User: The target is the antitoxin Xre/MbcA/ParS-like toxin-binding domain-containing protein from Pseudoalteromonas.

Target sequence: MNVLQRAENRFDFLSIVSEEKVTKSSDPLSEIDFIHNGVTKAGVLALAETLHWDKKLIAENLDITVHFLMRNKSKRLNKHLSENVLDIARLAQFGVEYFDNIDSFNYWLDNPSIELNGDSPRNYMNSILGRLLIKQTVNKLRYGYTV

Starting minibinder: DDDDDADLDDLDDDQEILLFKLIDAAERGASMREVRRYMRYSRRGRRLIRAGMTRREQREIMRKLRRYLRRHRR

Predicted complex (target, then binder):
């Protein structure tokens, strides 16, 4: 394991988005409790900054607007939005670990994929089923590249 | 010096997101009739109506929209 890979693998997007209230190693009951409390808009912005996603991009991936995101940054999101934010954070954790770093994950997200009939994987980021499809696609790449 | 932004604080997250999506459409040139159709036929709008958003609440969202556009020049 090289130094870059260890640094990227030790990066904890769940901790970043939750302001250290949950981690990638937290059990599901702890995450449920946190979701009921709610993710702050500031936590969403911290996640986006870490992933090199601008405000427009994270707003699109959450199916919200930049105006909503930037208004009252300390406000906690409702349960549904908080679940989506954590799901994106978990997907990013999974994807960055497979692609070894954030920029490689973003490159793959933003370019046409044969596995998605030429669609960019990013196009599926704004729904639960779309994020499941992205994860399944990464798993297909993983097993197809194993020798 | 206006308190229009406090007017938005009584909306829940989904209503506030819907309002800003309507504002975005209006700023791109949609008429008020088109904006009202978007509120009724968009996925989020239909979900809110199905969940019990009343016609009074819909009118209140349109009132907030017009007030926002008047006070926040593009």
């Amino acid at each position: 394991m090289n130094v870059l890979q260890r640094a990227e693998n030790r990066f904890d997007f769940l901790s970043i988005v939750s302001e250290e209230k949950v981690t990638k190693s937290s059990d599901p009951l702890s995450e449920i409790d946190f979701i009921h409390n709610g993710v702050t808009k500031a936590g969403v912005l911290a996640l986006a900054e870490t992933l090199h996603w601008d405000k427009k991009l994270i707003a699109e991936n959450l199916d919200i607007t930049v105006h909503f995101l930037m208004r009252n940054k300390s406000k906690r999101l409702n349960k549904h939005l908080s679940e989506n934010v954590l799901d994106i954070a978990r997907l990013a954790q999974f994807g960055v670990e497979y692609f070894d770093n954030i920029d490689s994950f973003n490159y793959w997200l933003d370019n046409p994929s044969i596995e998605l009939n030429g669609d960019s994987p990013r196009n599926y980021m704004n729904s639960i089923l779309g994020r499941l499809l992205i994860k399944q696609t990464v798993n297909k790449l993983r097993y197809g590249y194993t020798v | 010096d206006d308190d229009d932004d406090a007017d938005l604080d009584d909306l829940d997250d989904d209503q506030e997101i819907l309002l800003f999506k309507l504002i975005d459409a209006a700023e791109r040139g949609a008429s008020m009739r088109e904006v009202r159709r978007y509120m009724r036929y968009s996925r989020r709008g239909r979900r809110l109506i199905r969940a019990g958003m009343t016609r009074r609440e819909q009118r209140e969202i349109m009132r907030k929209l017009r007030r926002y556009l008047r006070r926040h020049r593009r």

Reply: All structures and effects here come from comparing computed models of the complex, not from measurements.

User: What does L8Y+K21T do to the binder?

Reply: Predicted affinity decreases sharply. Binder Y8 still rests against target R71, but T21 loses the lysine's salt bridge to target D63 and only grazes target T65. Binder D9 also loses its bridge to R71, so weaker charge pairing is a likely cause.

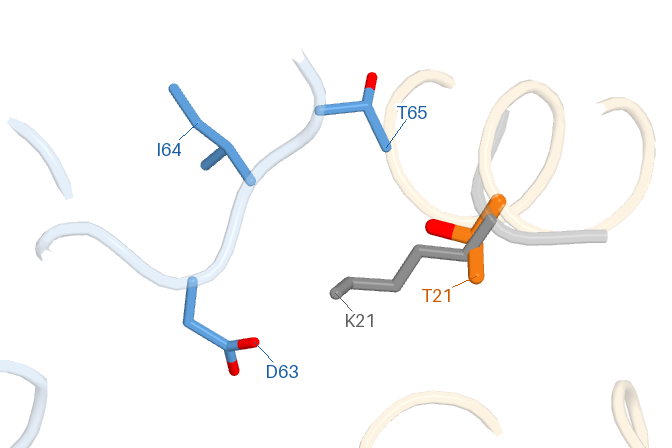
K21T beside target D63, I64 and T65, with the old side chain gray, the new one orange and target residues blue. These views use one predicted model apiece and draw its polar contacts as dashes; the text counts only contacts that most of the models share.

User: What about D5Q+L8Q?

Reply: The modelled interaction gets much weaker. The backbone hydrogen bond from binder position 5 to target R71 disappears. Binder Q8 still touches that arginine, though a polar amide may cover its carbon chain less well than leucine.

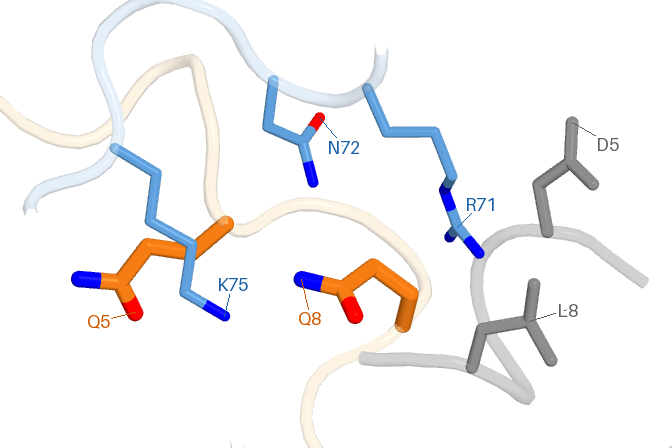
D5Q+L8Q with target R71, N72 and K75.

User: How does D9A+I17D fare?

Reply: The predicted effect is negative. Binder A9 cannot keep the salt bridge to target R71. Binder D17 gains hydrogen bonds to target T65 but loses target L81, and holding a charge against the target's nonpolar I64 and F68 is probably costly.

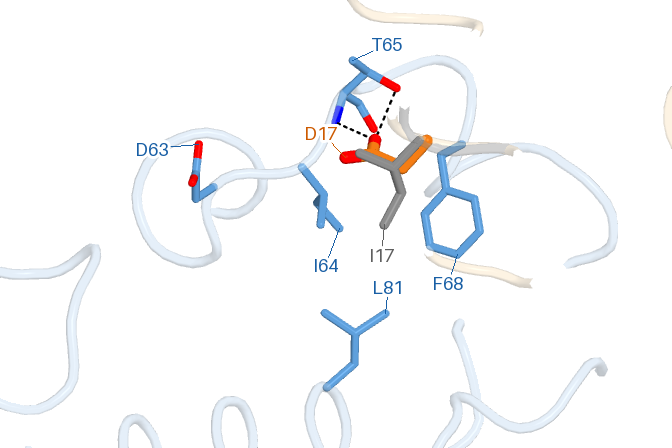
I17D with target D63, I64, T65, F68 and L81.

User: And D9W+F20S?

Reply: Predicted affinity decreases. Binder F20 spans target T65, H67, F68 and R71, whereas the small serine reaches only T65. Binder W9 lies against H67 and R71 but gives up a salt bridge, and the new contacts apparently cannot repay the losses.

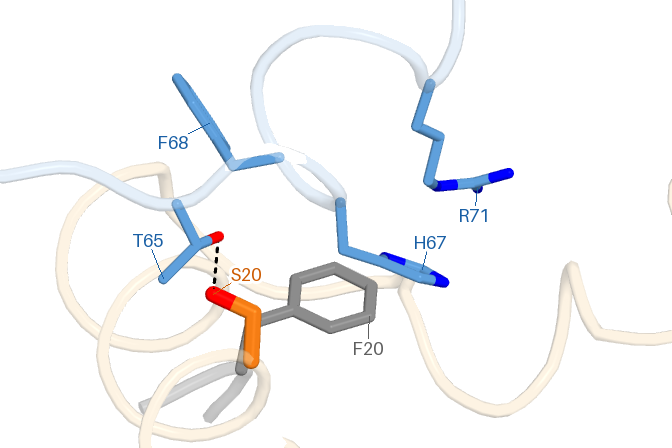
F20S with target T65, H67, F68 and R71.

User: What happens with D5E+F20K?

Reply: This step has a strongly negative predicted effect. The binder cannot be placed reliably, so its new contacts are unknown. Losing the broad aromatic surface of binder F20 is a plausible cause, though D5E may contribute.

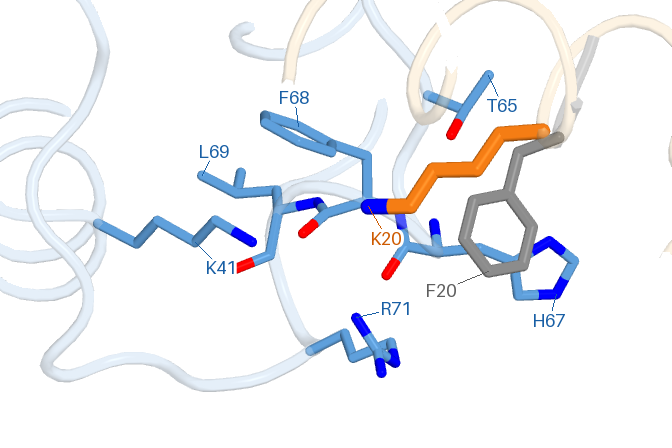
F20K laid onto the parent's pose, with target K41, T65, H67, F68, L69 and R71.

User: What comes of L8I+E16W?

Reply: The modelled interaction becomes far weaker, with no dependable binding position. In the parent sequence, E16 touches target F68 and pairs with target R71, which binder L8 also contacts. Tryptophan removes that charge and may be too bulky here.

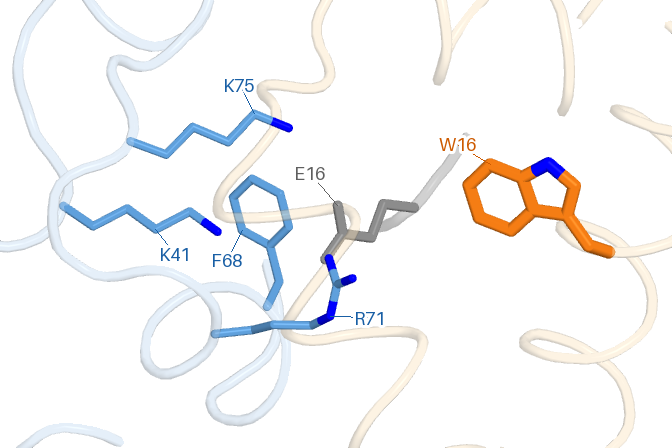
E16W overlaid on the parent's pose, with target K41, F68, R71 and K75.

User: How about I23V+R44F?

Reply: Predicted affinity increases, and this becomes the parent sequence. Binder V23 brushes target H67, where isoleucine had no lasting contact. Binder F44 gives up arginine's salt bridge and hydrogen bond to target D63, while binder K21 gains a hydrogen bond to that residue's backbone. Perhaps K21 engages better without a competing cation, but neither substitution can be credited alone.

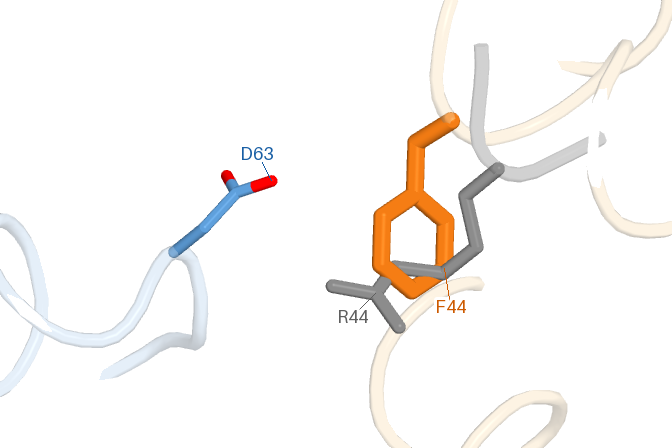
R44F with target D63.

User: What does D13K+K21H do?

Reply: Predicted affinity decreases steeply, and the binder's placement becomes uncertain. Binder D13 had paired with target K75 and hydrogen-bonded to the backbone of target N78, while binder K21 had paired with target D63. Reversing one charge and largely removing the other probably spoils both sites.

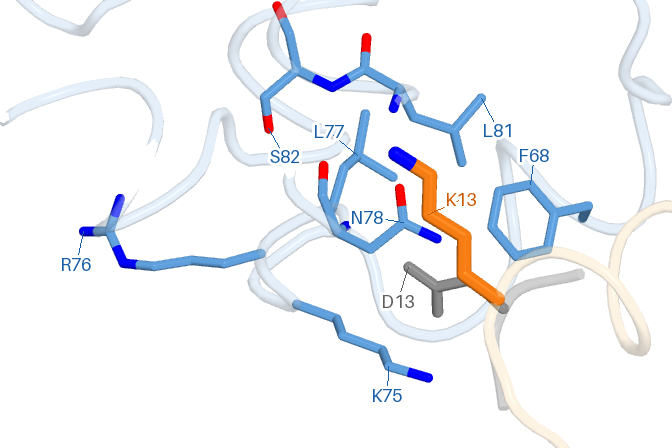
D13K laid onto the parent's pose, with target F68, K75, R76, L77, N78, L81 and S82.

User: And A25L+R28A?

Reply: The modelled interaction gets stronger, so both substitutions join the parent sequence. These positions in the binder's second helix make no stable target contact before or after, so contacts do not explain the gain. An effect on the binder's own fold is possible.

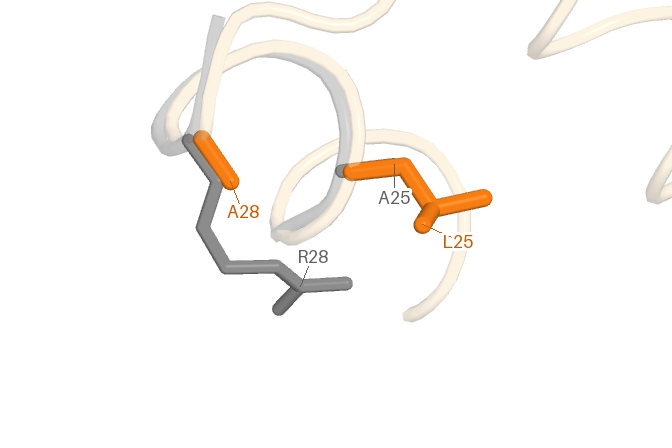
A25L+R28A, with no target residue near enough to draw.

User: What is the effect of F20Y+E57D?

Reply: The predicted effect is negative. Binder Y20 keeps target T65, H67 and F68 but loses R71, suggesting that the added hydroxyl shifts the fit. Binder position 57, in the fifth helix, does not engage the target in either form.

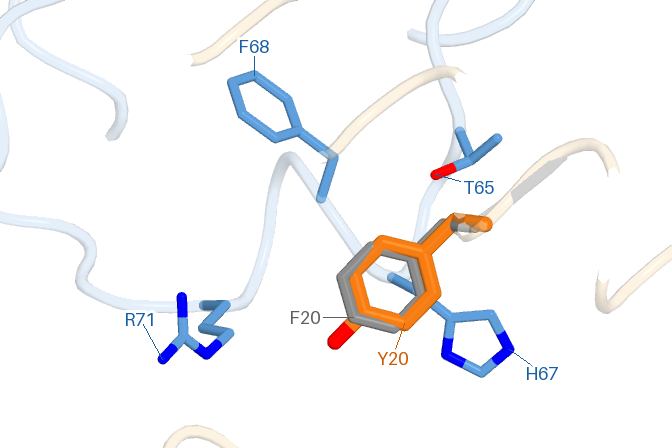
F20Y with target T65, H67, F68 and R71.

User: What about F20Y+R43P?

Reply: The modelled interaction gets weaker. Binder Y20 again misses target R71, and binder D13 no longer nestles against target N78. Binder position 43 has no regular target partner either way, but proline could disturb the fourth helix.

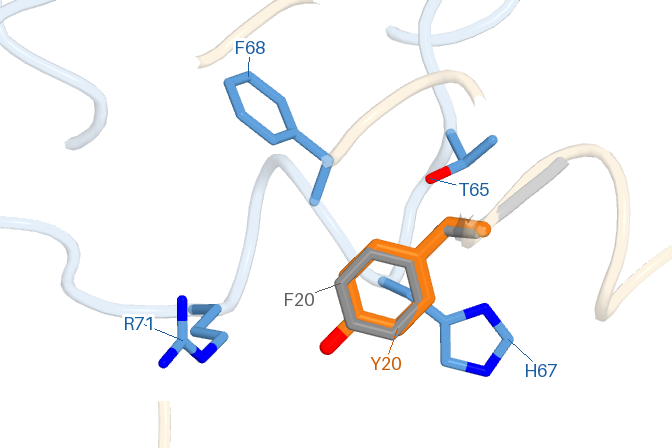
F20Y beside target T65, H67, F68 and R71.

User: And F20Y+L65V?

Reply: This time predicted affinity decreases greatly. The tyrosine still lacks target R71, although binder D14 gains contact with target H80. Binder position 65 stays out of the interface, so contacts leave the larger drop unexplained; valine may support the fifth helix less well.

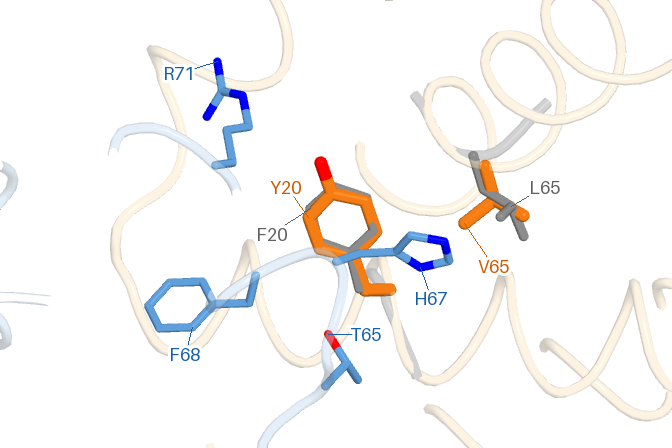
F20Y+L65V with target T65, H67, F68 and R71.

User: How does D14T+F44V compare with the parent sequence?

Reply: Its modelled interaction is weaker. Binder T14 skims target N78 as the aspartate did, while V44 loses phenylalanine's faint touch on target D63. Binder R43 and R47 gain contacts with target D63 and H80 respectively, so the interface offers no clear explanation.

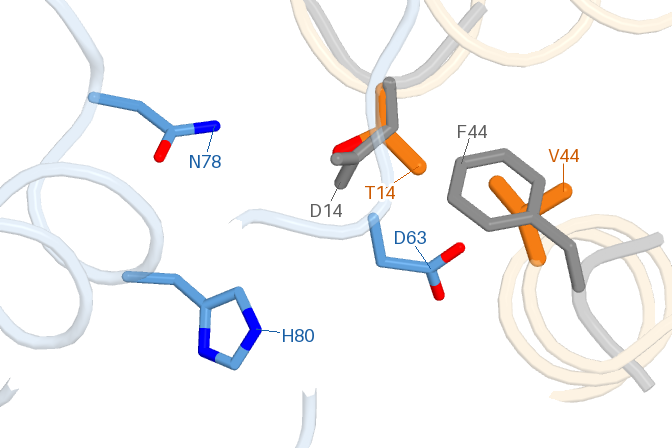
D14T+F44V with target D63, N78 and H80.

User: What follows from L8F+K21T?

Reply: The predicted effect is strongly negative. Binder F8 keeps contact with target R71, but T21 again forfeits the salt bridge to target D63. Threonine is short and neutral, which could explain this, although both steps containing it also put a ring at binder position 8.

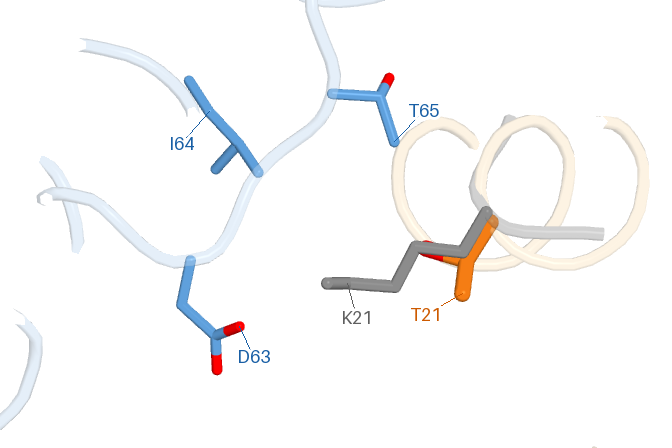
K21T with target D63, I64 and T65.

User: What about A6E+V23I?

Reply: Predicted affinity decreases. Binder positions 6 and 23 lose their light contacts with target R71 and H67 respectively, and binder D5 trades its backbone hydrogen bond to R71 for a salt bridge. This fits a preference for V23 without isolating it.

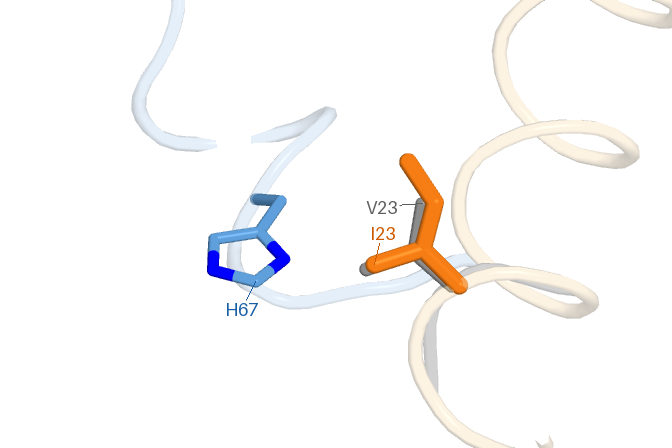
V23I with target H67.

User: And E16L+I17D?

Reply: The modelled interaction gets much weaker. Binder L16 touches target F68 and R71 but cannot form glutamate's salt bridge. Binder D17 again exchanges target L81 for hydrogen bonds to T65, and binder K21 loses target D63. The acid seems better placed beside the arginine than against the nonpolar patch.

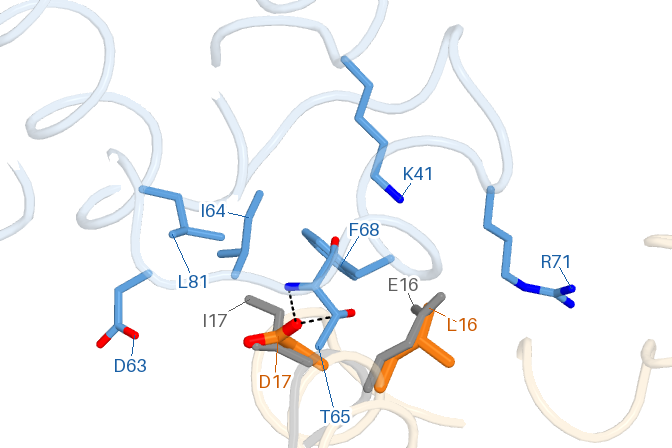
E16L+I17D with target K41, D63, I64, T65, F68, R71 and L81.

User: Which design is best overall, and what does this target want?

Reply: The best carries I23V+A25L+R28A+R44F, and its predicted affinity is far higher than the starting design's.

Final sequence: DDDDDADLDDLDDDQEILLFKLVDLAEAGASMREVRRYMRYSRFGRRLIRAGMTRREQREIMRKLRRYLRRHRR

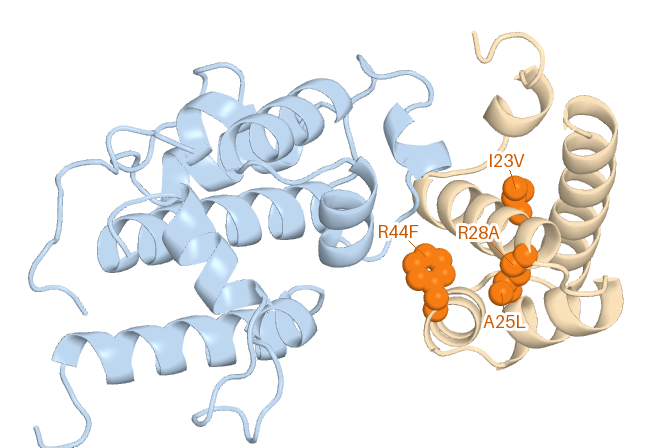
The final complex, with the target pale blue, the binder pale orange and side chains that differ from the start as orange spheres.

The predictions favor a confidently modelled interface centered on the binder's second helix. It has nonpolar I17 against target I64, F68 and L81, and F20's unsubstituted ring across target T65, H67, F68 and R71. Around these, binder K21 offers a long cation to target D63, and binder D13 hydrogen-bonds to the backbone of target N78. Target R71 is held by the binder's acidic D9 and E16, aliphatic L8 and a backbone hydrogen bond from D5.

They disfavor removing those salt bridges, placing an acid at binder position 17, or replacing F20, even with tyrosine. Because substitutions come in pairs, these individual preferences remain inferences. The predicted gains come from keeping the central residues and changing positions at or beyond the edge of the interface.